# Learning an interface one substitution at a time: a minibinder on a PDZ domain

The target is a PDZ domain-containing protein from Cypionkella sp., and the sequence used here may be one domain of it. PDZ domains are best known for gripping the tail ends of partner proteins. The binder is a small designed protein of 86 residues.

Target sequence: MSLTEDQRGVMVMGVTPGSGAARSGLMVGDRIVAVENTQVNRINQLRAIISGAPPDTTVLIELERQGTPFLLALP

Starting design: MDLDDIIDVDFEDLPPDLRAFFARHGVVRAVRVRFREDGVRKTFYPVKRRGRPIVNLLLGPQPDGPPSPEAILDYSRRARRIFAAQ

Folding the sequences together gives this model.
């Protein structure tokens, strides 16, 4: 998963085909707003929450896609 | 675009990991919306979380692109009526 960041948060720039992110429905152009109900503005915040999750925990991702909010369940 | 179904999700029918996810994040109601757009079946899940506005959940890959904004608007309105009827 390739990411960039700006003042509005973290943007998805690439998703590895066949990865857990791709299978969950993440797409290039998604803006990640929050992870596990914690607002994220930096890539390291996002990575820390995901890597710190207990094993076998499905993680909640809040995102905007073309201005529309969605939730995504990242196993 | 053609609606196939709008179904109230029975949480007992969910895989255990998804049921735990719903419980963990306060999802108290969910509806599955299936429809065809440009000849392709698409699915999304309006969900109600305690204390939060209804929002749409994506579960699974989006190989033919996401549901269009028009479909989201139309079918979310229908799903909200299902939430209100219960």
């Amino acid at each position: 998963m390739s990411l960039t960041e700006d003042q509005r948060g973290v943007m998805v720039m690439g998703v590895t085909p066949g990865s857990g992110a791709a299978r969950s429905g993440l797409m290039v152009g998604d803006r990640i707003v929050a992870v596990e109900n914690t607002q994220v503005n930096r890539i390291n915040q996002l990575r820390a929450i995901i890597s710190g999750a207990p094993p076998d925990t499905t993680v909640l991702i809040e995102l905007e896609r073309q201005g529309t909010p969605f939730l995504l369940a990242l196993p | 675009m053609d609606l196939d179904d709008i179904i109230d999700v029975d949480f007992e029918d969910l895989p255990p990991d998804l049921r735990a996810f719903f419980a963990r994040h306060g999802v108290v109601r969910a509806v599955r919306v299936r429809f065809r757009e440009d000849g392709v079946r698409k699915t999304f899940y309006p969900v109600k979380r305690r204390g939060r506005p209804i929002v749409n959940l994506l579960l699974g890959p989006q190989p033919d692109g996401p549901p269009s904004p028009e479909a989201i608007l139309d079918y979310s309105r229908r799903a909200r009526r299902i939430f209100a009827a219960q």

The structures below are computed models, and whether a change helps, hurts or leaves binding alone was also judged by computation, not measured at the bench.

How does the starting design sit? Its fourth strand does much of the work. V55, N56, L57 and L58 run along the target's F70, L71 and L72, with backbone hydrogen bonds from N56 and L58 to L71. Beside it, helix 1 places F21 against the target's T58, L60 and A73, while R24 forms a salt bridge with E36 and H25 reaches E36, N37 and L60. R49, on strand 3, hydrogen-bonds to N37. The loop after strand 4 touches the target around R23 and G25, P66 lies against R65, and I72 on helix 2 rests on F70.

Each variant below starts from the best design so far. Before reading on from each question, try to answer it.

## V55→K

V55 sits on strand 4 of the binder. What happens if this small hydrophobic residue becomes a long, positively charged lysine?

Predicted affinity is far lower, so the starting design remains the best design so far. The valine packs against the target's P69, F70 and L71; the lysine keeps no steady contact with the target. The binder also shifts in the model, and P66 loses its packing on R65. A likely reason is that a charged side chain is a poor replacement for a hydrophobic one beside F70 and L71.

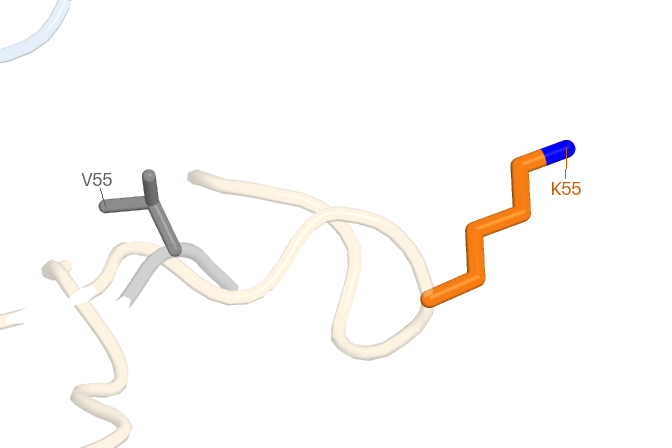
Close-up of V55→K, with the old binder laid onto the new pose: the old side chain is gray and the new one orange, and no target residue, which would be blue, is close enough to be drawn. Throughout, dashed lines are the polar contacts of just the one model drawn; the description keeps to bonds found in a majority of the models.

## P61→F

P61 lies in the loop after strand 4, against the target's R23. Would a large aromatic ring do more there?

The substitution is predicted to be harmless but no improvement, and it is not carried forward. F61 packs on T58 instead of R23, and the binder shifts. R49 and R52 gain salt bridges with the target's E62, and the backbone of P63 gains a hydrogen bond to R23. Against that, L58 no longer packs on F70, nor P66 on R65. Perhaps these gains and losses roughly cancel.

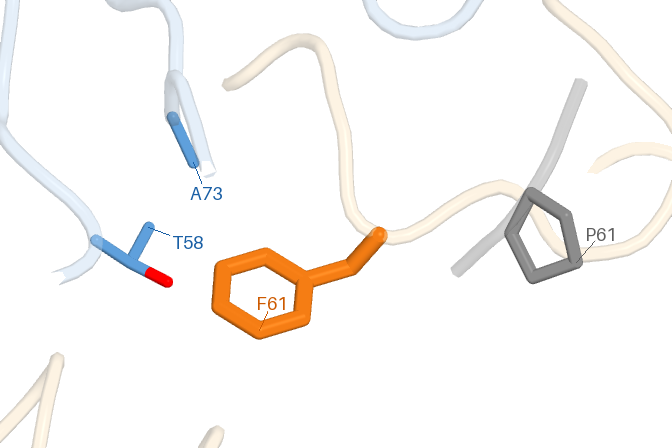
Close-up of P61→F, with the old binder laid onto the new pose and the target's T58 and A73 drawn.

## L57→M

On strand 4, L57 packs against the target's L71 and L72. Can methionine, also hydrophobic but more flexible, take its place?

Computed binding stays about level, and the leucine is retained. M57 still packs on L71 but gives up L72. Elsewhere, R49 and R52 pick up salt bridges with E62, and L58 gains a backbone hydrogen bond with A73, while P61 and P66 lose their packing on R23 and R65. The similar size and hydrophobic character of the two side chains may explain why so little changes.

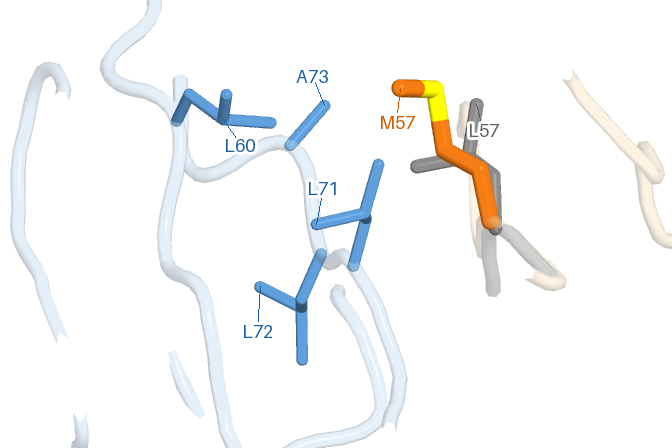
Close-up of L57→M, with the target's L60, L71, L72 and A73 drawn.

## L59→F

L59 is near the end of strand 4, where it only grazes the target's A73. What if the side chain becomes a larger, aromatic one?

This variant is superior by the score, and L59→F is carried forward into the best design so far. F59 now packs properly on A73. The model also shows R49 and R52 in salt bridges with E62 and L58 packing on L72, at the cost of P61's contact with R23 and P66's with R65. The larger hydrophobic surface probably contributes. The new salt bridges are a less certain explanation, since they also appeared with P61→F and L57→M, which brought no gain.

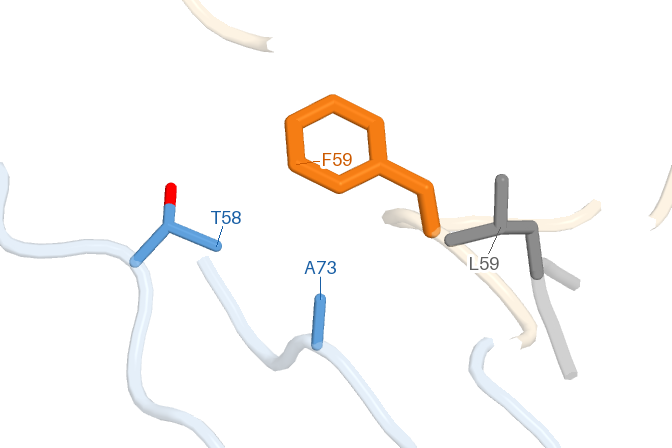
Close-up of L59→F, with the target's T58 and A73 drawn.

## F21→W and P61→S

Two substitutions come together here. F21, on helix 1, packs on the target's T58, L60 and A73; P61, in the loop, now leans on P75. What does a bigger aromatic residue at the first position do, combined with a small polar one at the second?

Predicted affinity is higher, and both substitutions are kept. W21 holds all three packing contacts and adds a hydrogen bond to the backbone of T58. S61, by contrast, makes only marginal contact with R23, S24 and P75. The tryptophan's extra bond is the visible gain, but this variant cannot show which substitution deserves the credit.

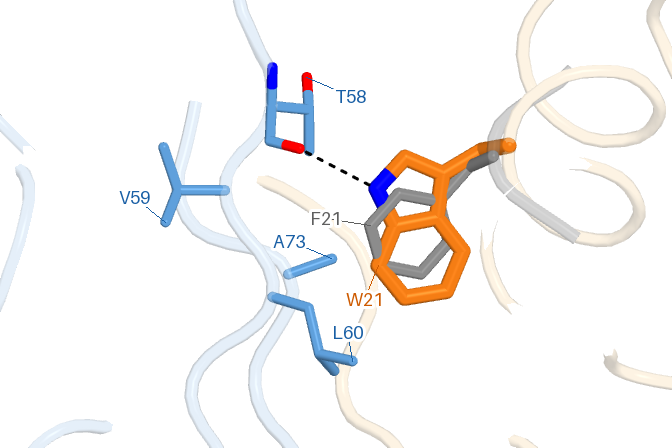
Close-up of F21→W, with the target's T58, V59, L60 and A73 drawn.

## P69→W

P69, on helix 2, touches the target's M27. Is there something to gain from a large aromatic side chain at this position?

The substitution is predicted to be helpful, and it joins the best design so far. W69 exchanges the contact with M27 for packing on R65, T68 and F70, along with a hydrogen bond to Q66. Its broad aromatic surface likely allows it to cover more of the target than the compact proline could.

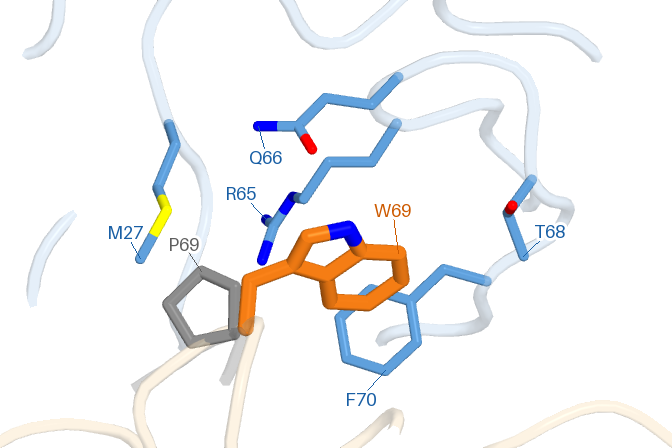
Close-up of P69→W, with the target's M27, R65, Q66, T68 and F70 drawn.

## F59→Y

F59 now packs on the target's T58 and A73. Does adding a hydroxyl group to the ring matter?

By the score the two are practically equal, so the phenylalanine stays. Y59 packs on the same two residues, and no new contact appears for the hydroxyl. The shared aromatic ring probably accounts for the similar result.

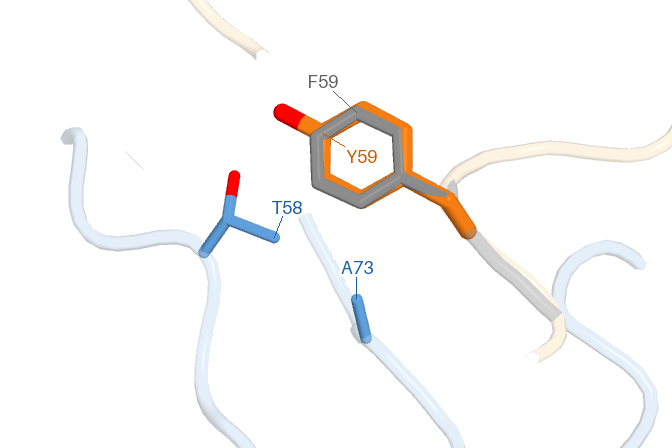
Close-up of F59→Y, with the target's T58 and A73 drawn.

## S61→Q

The loop residue S61 barely meets the target. Could a longer polar side chain find partners among R23, S24 and their neighbours?

Predicted affinity is essentially unchanged, and the serine is kept. That may be surprising, because Q61 does find partners: it hydrogen-bonds to R23, S24 and the backbone of G20, and packs on P75. Meanwhile W69 loses its hydrogen bond to Q66. The contacts do not fully explain why several new bonds bring no net gain.

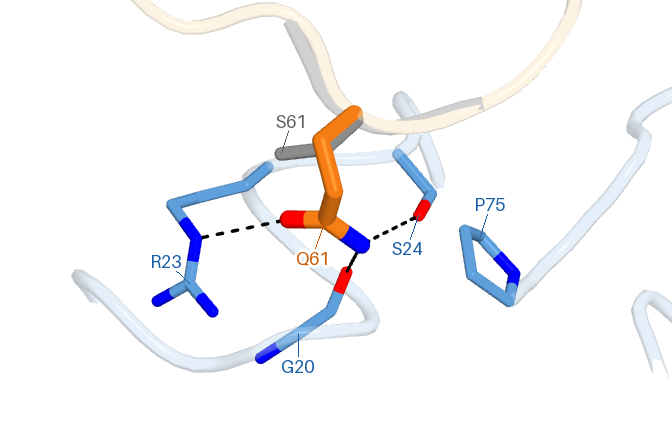
Close-up of S61→Q, with the target's G20, R23, S24 and P75 drawn.

## R24→A

On helix 1, R24 forms a salt bridge with the target's E36 and a hydrogen bond to the backbone of T58. What is lost if it is cut back to alanine?

Surprisingly little: the substitution is predicted to be harmless, though it is not adopted. A24 has no steady contact with the target, so both interactions disappear. In their place H25 packs on E36 and R49 hydrogen-bonds to N37. These neighbours may compensate for the missing arginine.

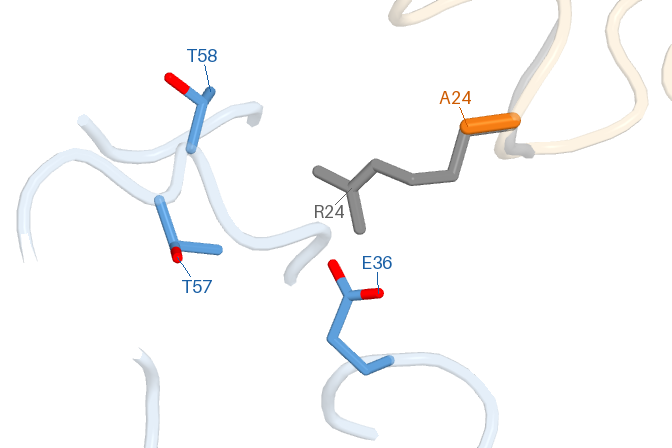
Close-up of R24→A, with the target's E36, T57 and T58 drawn.

## W21→F

This variant puts the original phenylalanine back on helix 1, leaving everything else in the best design so far alone. Does the tryptophan matter by itself?

Computed binding barely moves, and W21 remains. F21 packs on T58, L60 and A73 just as the tryptophan does, but lacks the hydrogen bond to the backbone of T58; H25 gains one to N37. The packing shared by both aromatic residues may count for more than the extra bond. The result also warns against crediting the earlier paired gain to tryptophan alone.

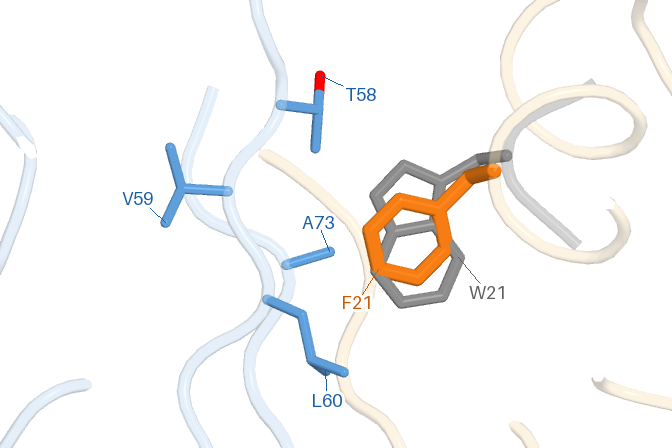
Close-up of W21→F, with the target's T58, V59, L60 and A73 drawn.

## H25→S and L58→Y

H25, on helix 1, hydrogen-bonds to the target's E36 and packs on L60. L58, on strand 4, packs on F70 and L72 while its backbone pairs with L71 and A73. What if the first is shortened to serine and the second becomes a bulkier, more polar tyrosine?

Predicted affinity falls sharply, and neither substitution is carried forward. The model gives no dependable placement of this variant on the target, so its new contacts cannot be read. Losing the histidine's contacts or fitting tyrosine into the strand could each be at fault, and nothing here separates them.

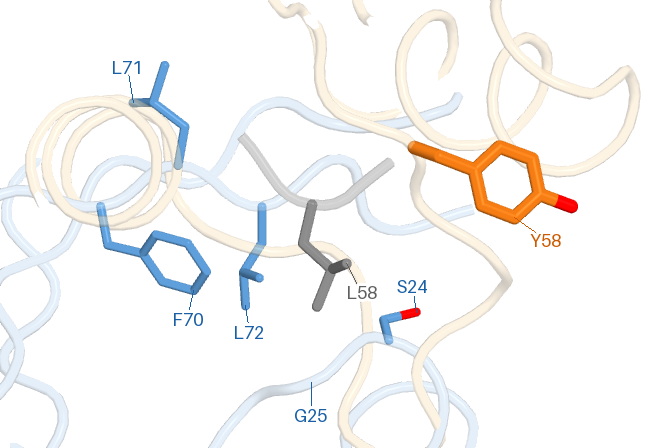
Close-up of L58→Y, with the variant laid onto the earlier design's pose and the target's S24, G25, F70, L71 and L72 drawn.

## L58→I

Here L58 changes alone, to a hydrophobic residue of the same size but a different shape. Is strand 4 sensitive to that?

The substitution is predicted to be neutral, and the leucine stays in place. I58 preserves the packing on F70 and L72 and the backbone hydrogen bonds with L71 and A73, while S61 gains a hydrogen bond to R23. Matching size and hydrophobicity probably make this exchange easy.

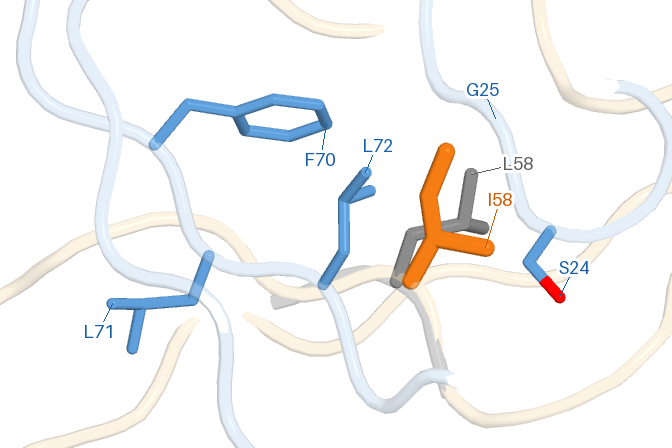
Close-up of L58→I, with the target's S24, G25, F70, L71 and L72 drawn.

## R49→Q and L58→F

R49, on strand 3, holds a salt bridge with the target's E62 and packs on L71. What follows if it becomes an uncharged glutamine while L58 becomes a larger phenylalanine?

This variant is far inferior by the score, and the best design so far is unchanged. Q49 only brushes L60 and L71, and the salt bridge is gone. F58 keeps its packing on F70 and its backbone bonds but loses L72, and I72 comes away from F70. Glutamine has no charge with which to answer E62, which may be part of the problem; the share due to phenylalanine is unknown.

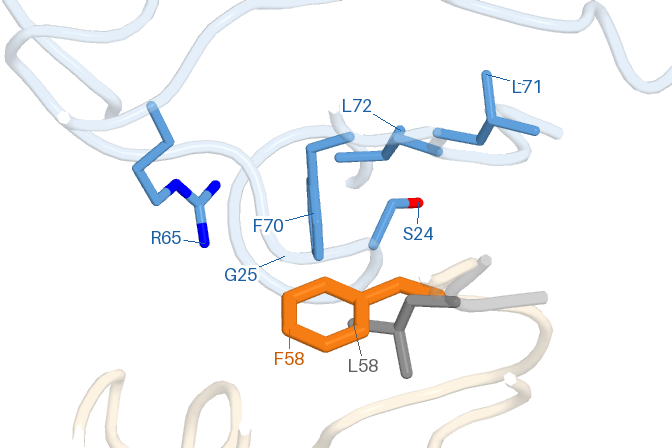
Close-up of L58→F, with the target's S24, G25, R65, F70, L71 and L72 drawn.

## W69→R

W69, on helix 2, covers R65, T68 and F70 and hydrogen-bonds to Q66. Can a long, positively charged arginine stand in for it?

The substitution is predicted to be strongly harmful, and the tryptophan is retained. R69 packs only on Q66. L58 loses its packing on F70 and L72, and G60 its backbone hydrogen bond with A73, though R49 gains a hydrogen bond to N37 and P66 packs on M27. Arginine lacks the tryptophan's aromatic surface, which is a plausible reason for the loss.

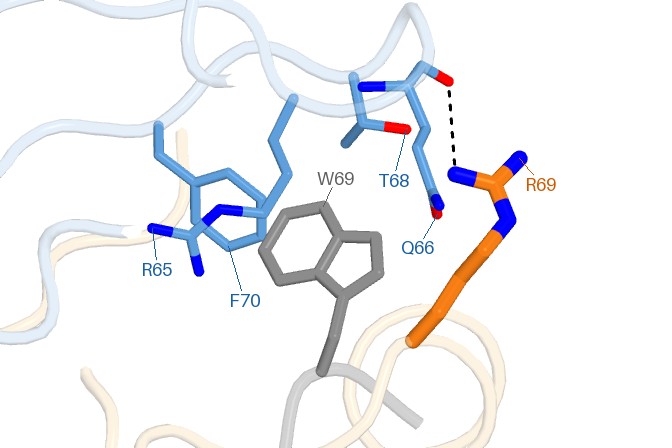
Close-up of W69→R, with the target's R65, Q66, T68 and F70 drawn.

## L57→A and I72→V

Both substitutions trim hydrophobic side chains: L57 on strand 4, against the target's L71 and L72, and I72 on helix 2, against F70. How much does the lost bulk cost?

Computed binding goes down steeply, and both original residues stay. A57 still packs on L71 but not L72, V72 hardly reaches F70, and G60 loses its backbone hydrogen bond with A73. Reduced hydrophobic contact is a reasonable explanation, but the two positions' shares cannot be separated.

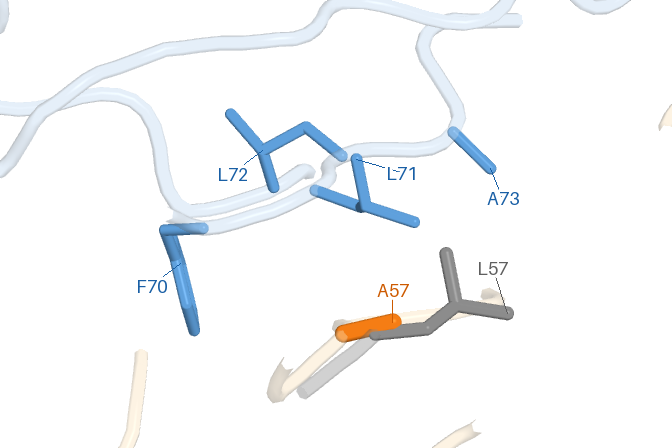
Close-up of L57→A, with the target's F70, L71, L72 and A73 drawn.

## L57→I and L58→R

Two neighbours on strand 4 change together: L57 to isoleucine, which is still hydrophobic, and L58 to arginine, which is charged. Can the strand still hold its place along L71 and L72?

The pair is predicted to be very harmful, and it is not carried forward. The binder has no reliably modelled position on the target, so new contacts cannot be described. A charge at position 58, where leucine packs on F70 and L72, is the likelier culprit, but isoleucine at 57 was not tested alone.

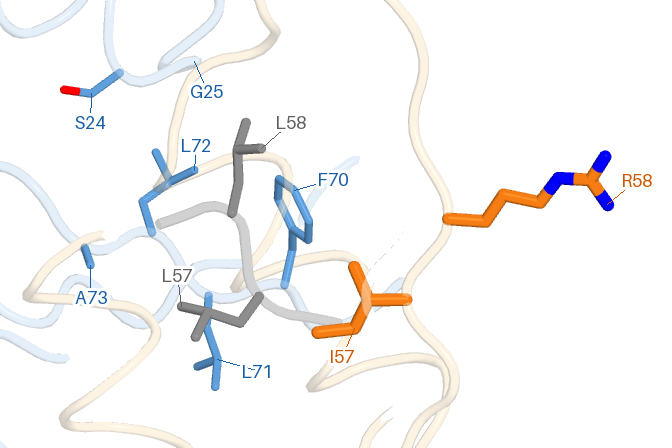
Close-up of L57→I and L58→R, with the variant laid onto the earlier design's pose and the target's S24, G25, F70, L71, L72 and A73 drawn.

## The design that comes out on top

The best design overall carries four substitutions relative to the start: L59→F, F21→W, P61→S and P69→W. Its predicted affinity is far higher than the starting design's, and its interface is modelled with confidence.

Final design: MDLDDIIDVDFEDLPPDLRAWFARHGVVRAVRVRFREDGVRKTFYPVKRRGRPIVNLLFGSQPDGPPSWEAILDYSRRARRIFAAQ

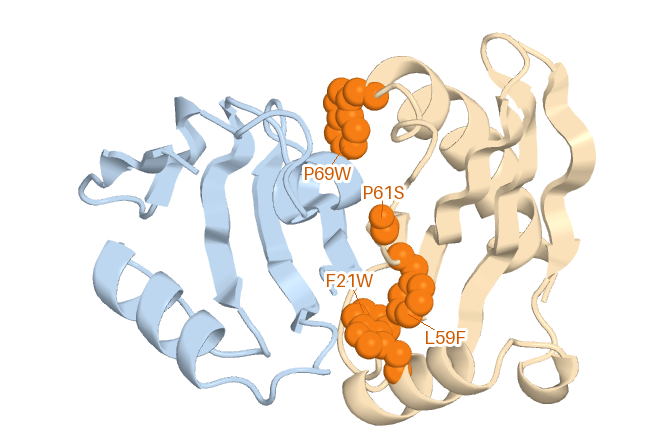
The whole final complex, with the target in pale blue, the binder in pale orange, and the side chains that differ from the start shown as orange spheres.

## What this target wants from a binder

The predictions favor a hydrophobic strand laid along the target's F70, L71 and L72. At position 55, valine suits this surface and lysine does not. At 57, leucine and methionine both serve; alanine appeared only in a failing pair, so its own cost is uncertain. At 58, leucine and isoleucine are interchangeable, while tyrosine, phenylalanine and arginine each appeared only in pairs that did badly. They are risky choices, not proven faults.

Around T58, L60 and A73, the predictions favor aromatic side chains. Phenylalanine or tyrosine works at 59, and phenylalanine or tryptophan at 21. On helix 2, a tryptophan at 69 is favored over both proline and arginine, in keeping with a broad surface over R65, T68 and F70. I72 is best left alone, since its trimming was tested only alongside a change at 57.

Charge seems useful at the edges. R49 faces E62 and is worth keeping, although its replacement was never tested alone. R24 looks dispensable despite its salt bridge with E36, and H25 remains an open question. The loop position 61 is forgiving: proline, phenylalanine, serine and glutamine all appear in variants that score well or hold level, and extra hydrogen bonds there bring no predicted gain.

The general advice, then, is to protect the hydrophobic strand, put aromatic surface where it can cover the target, and avoid placing charge against F70 and its neighbours. A new contact in a model is a reason to test a substitution, not proof that it helps.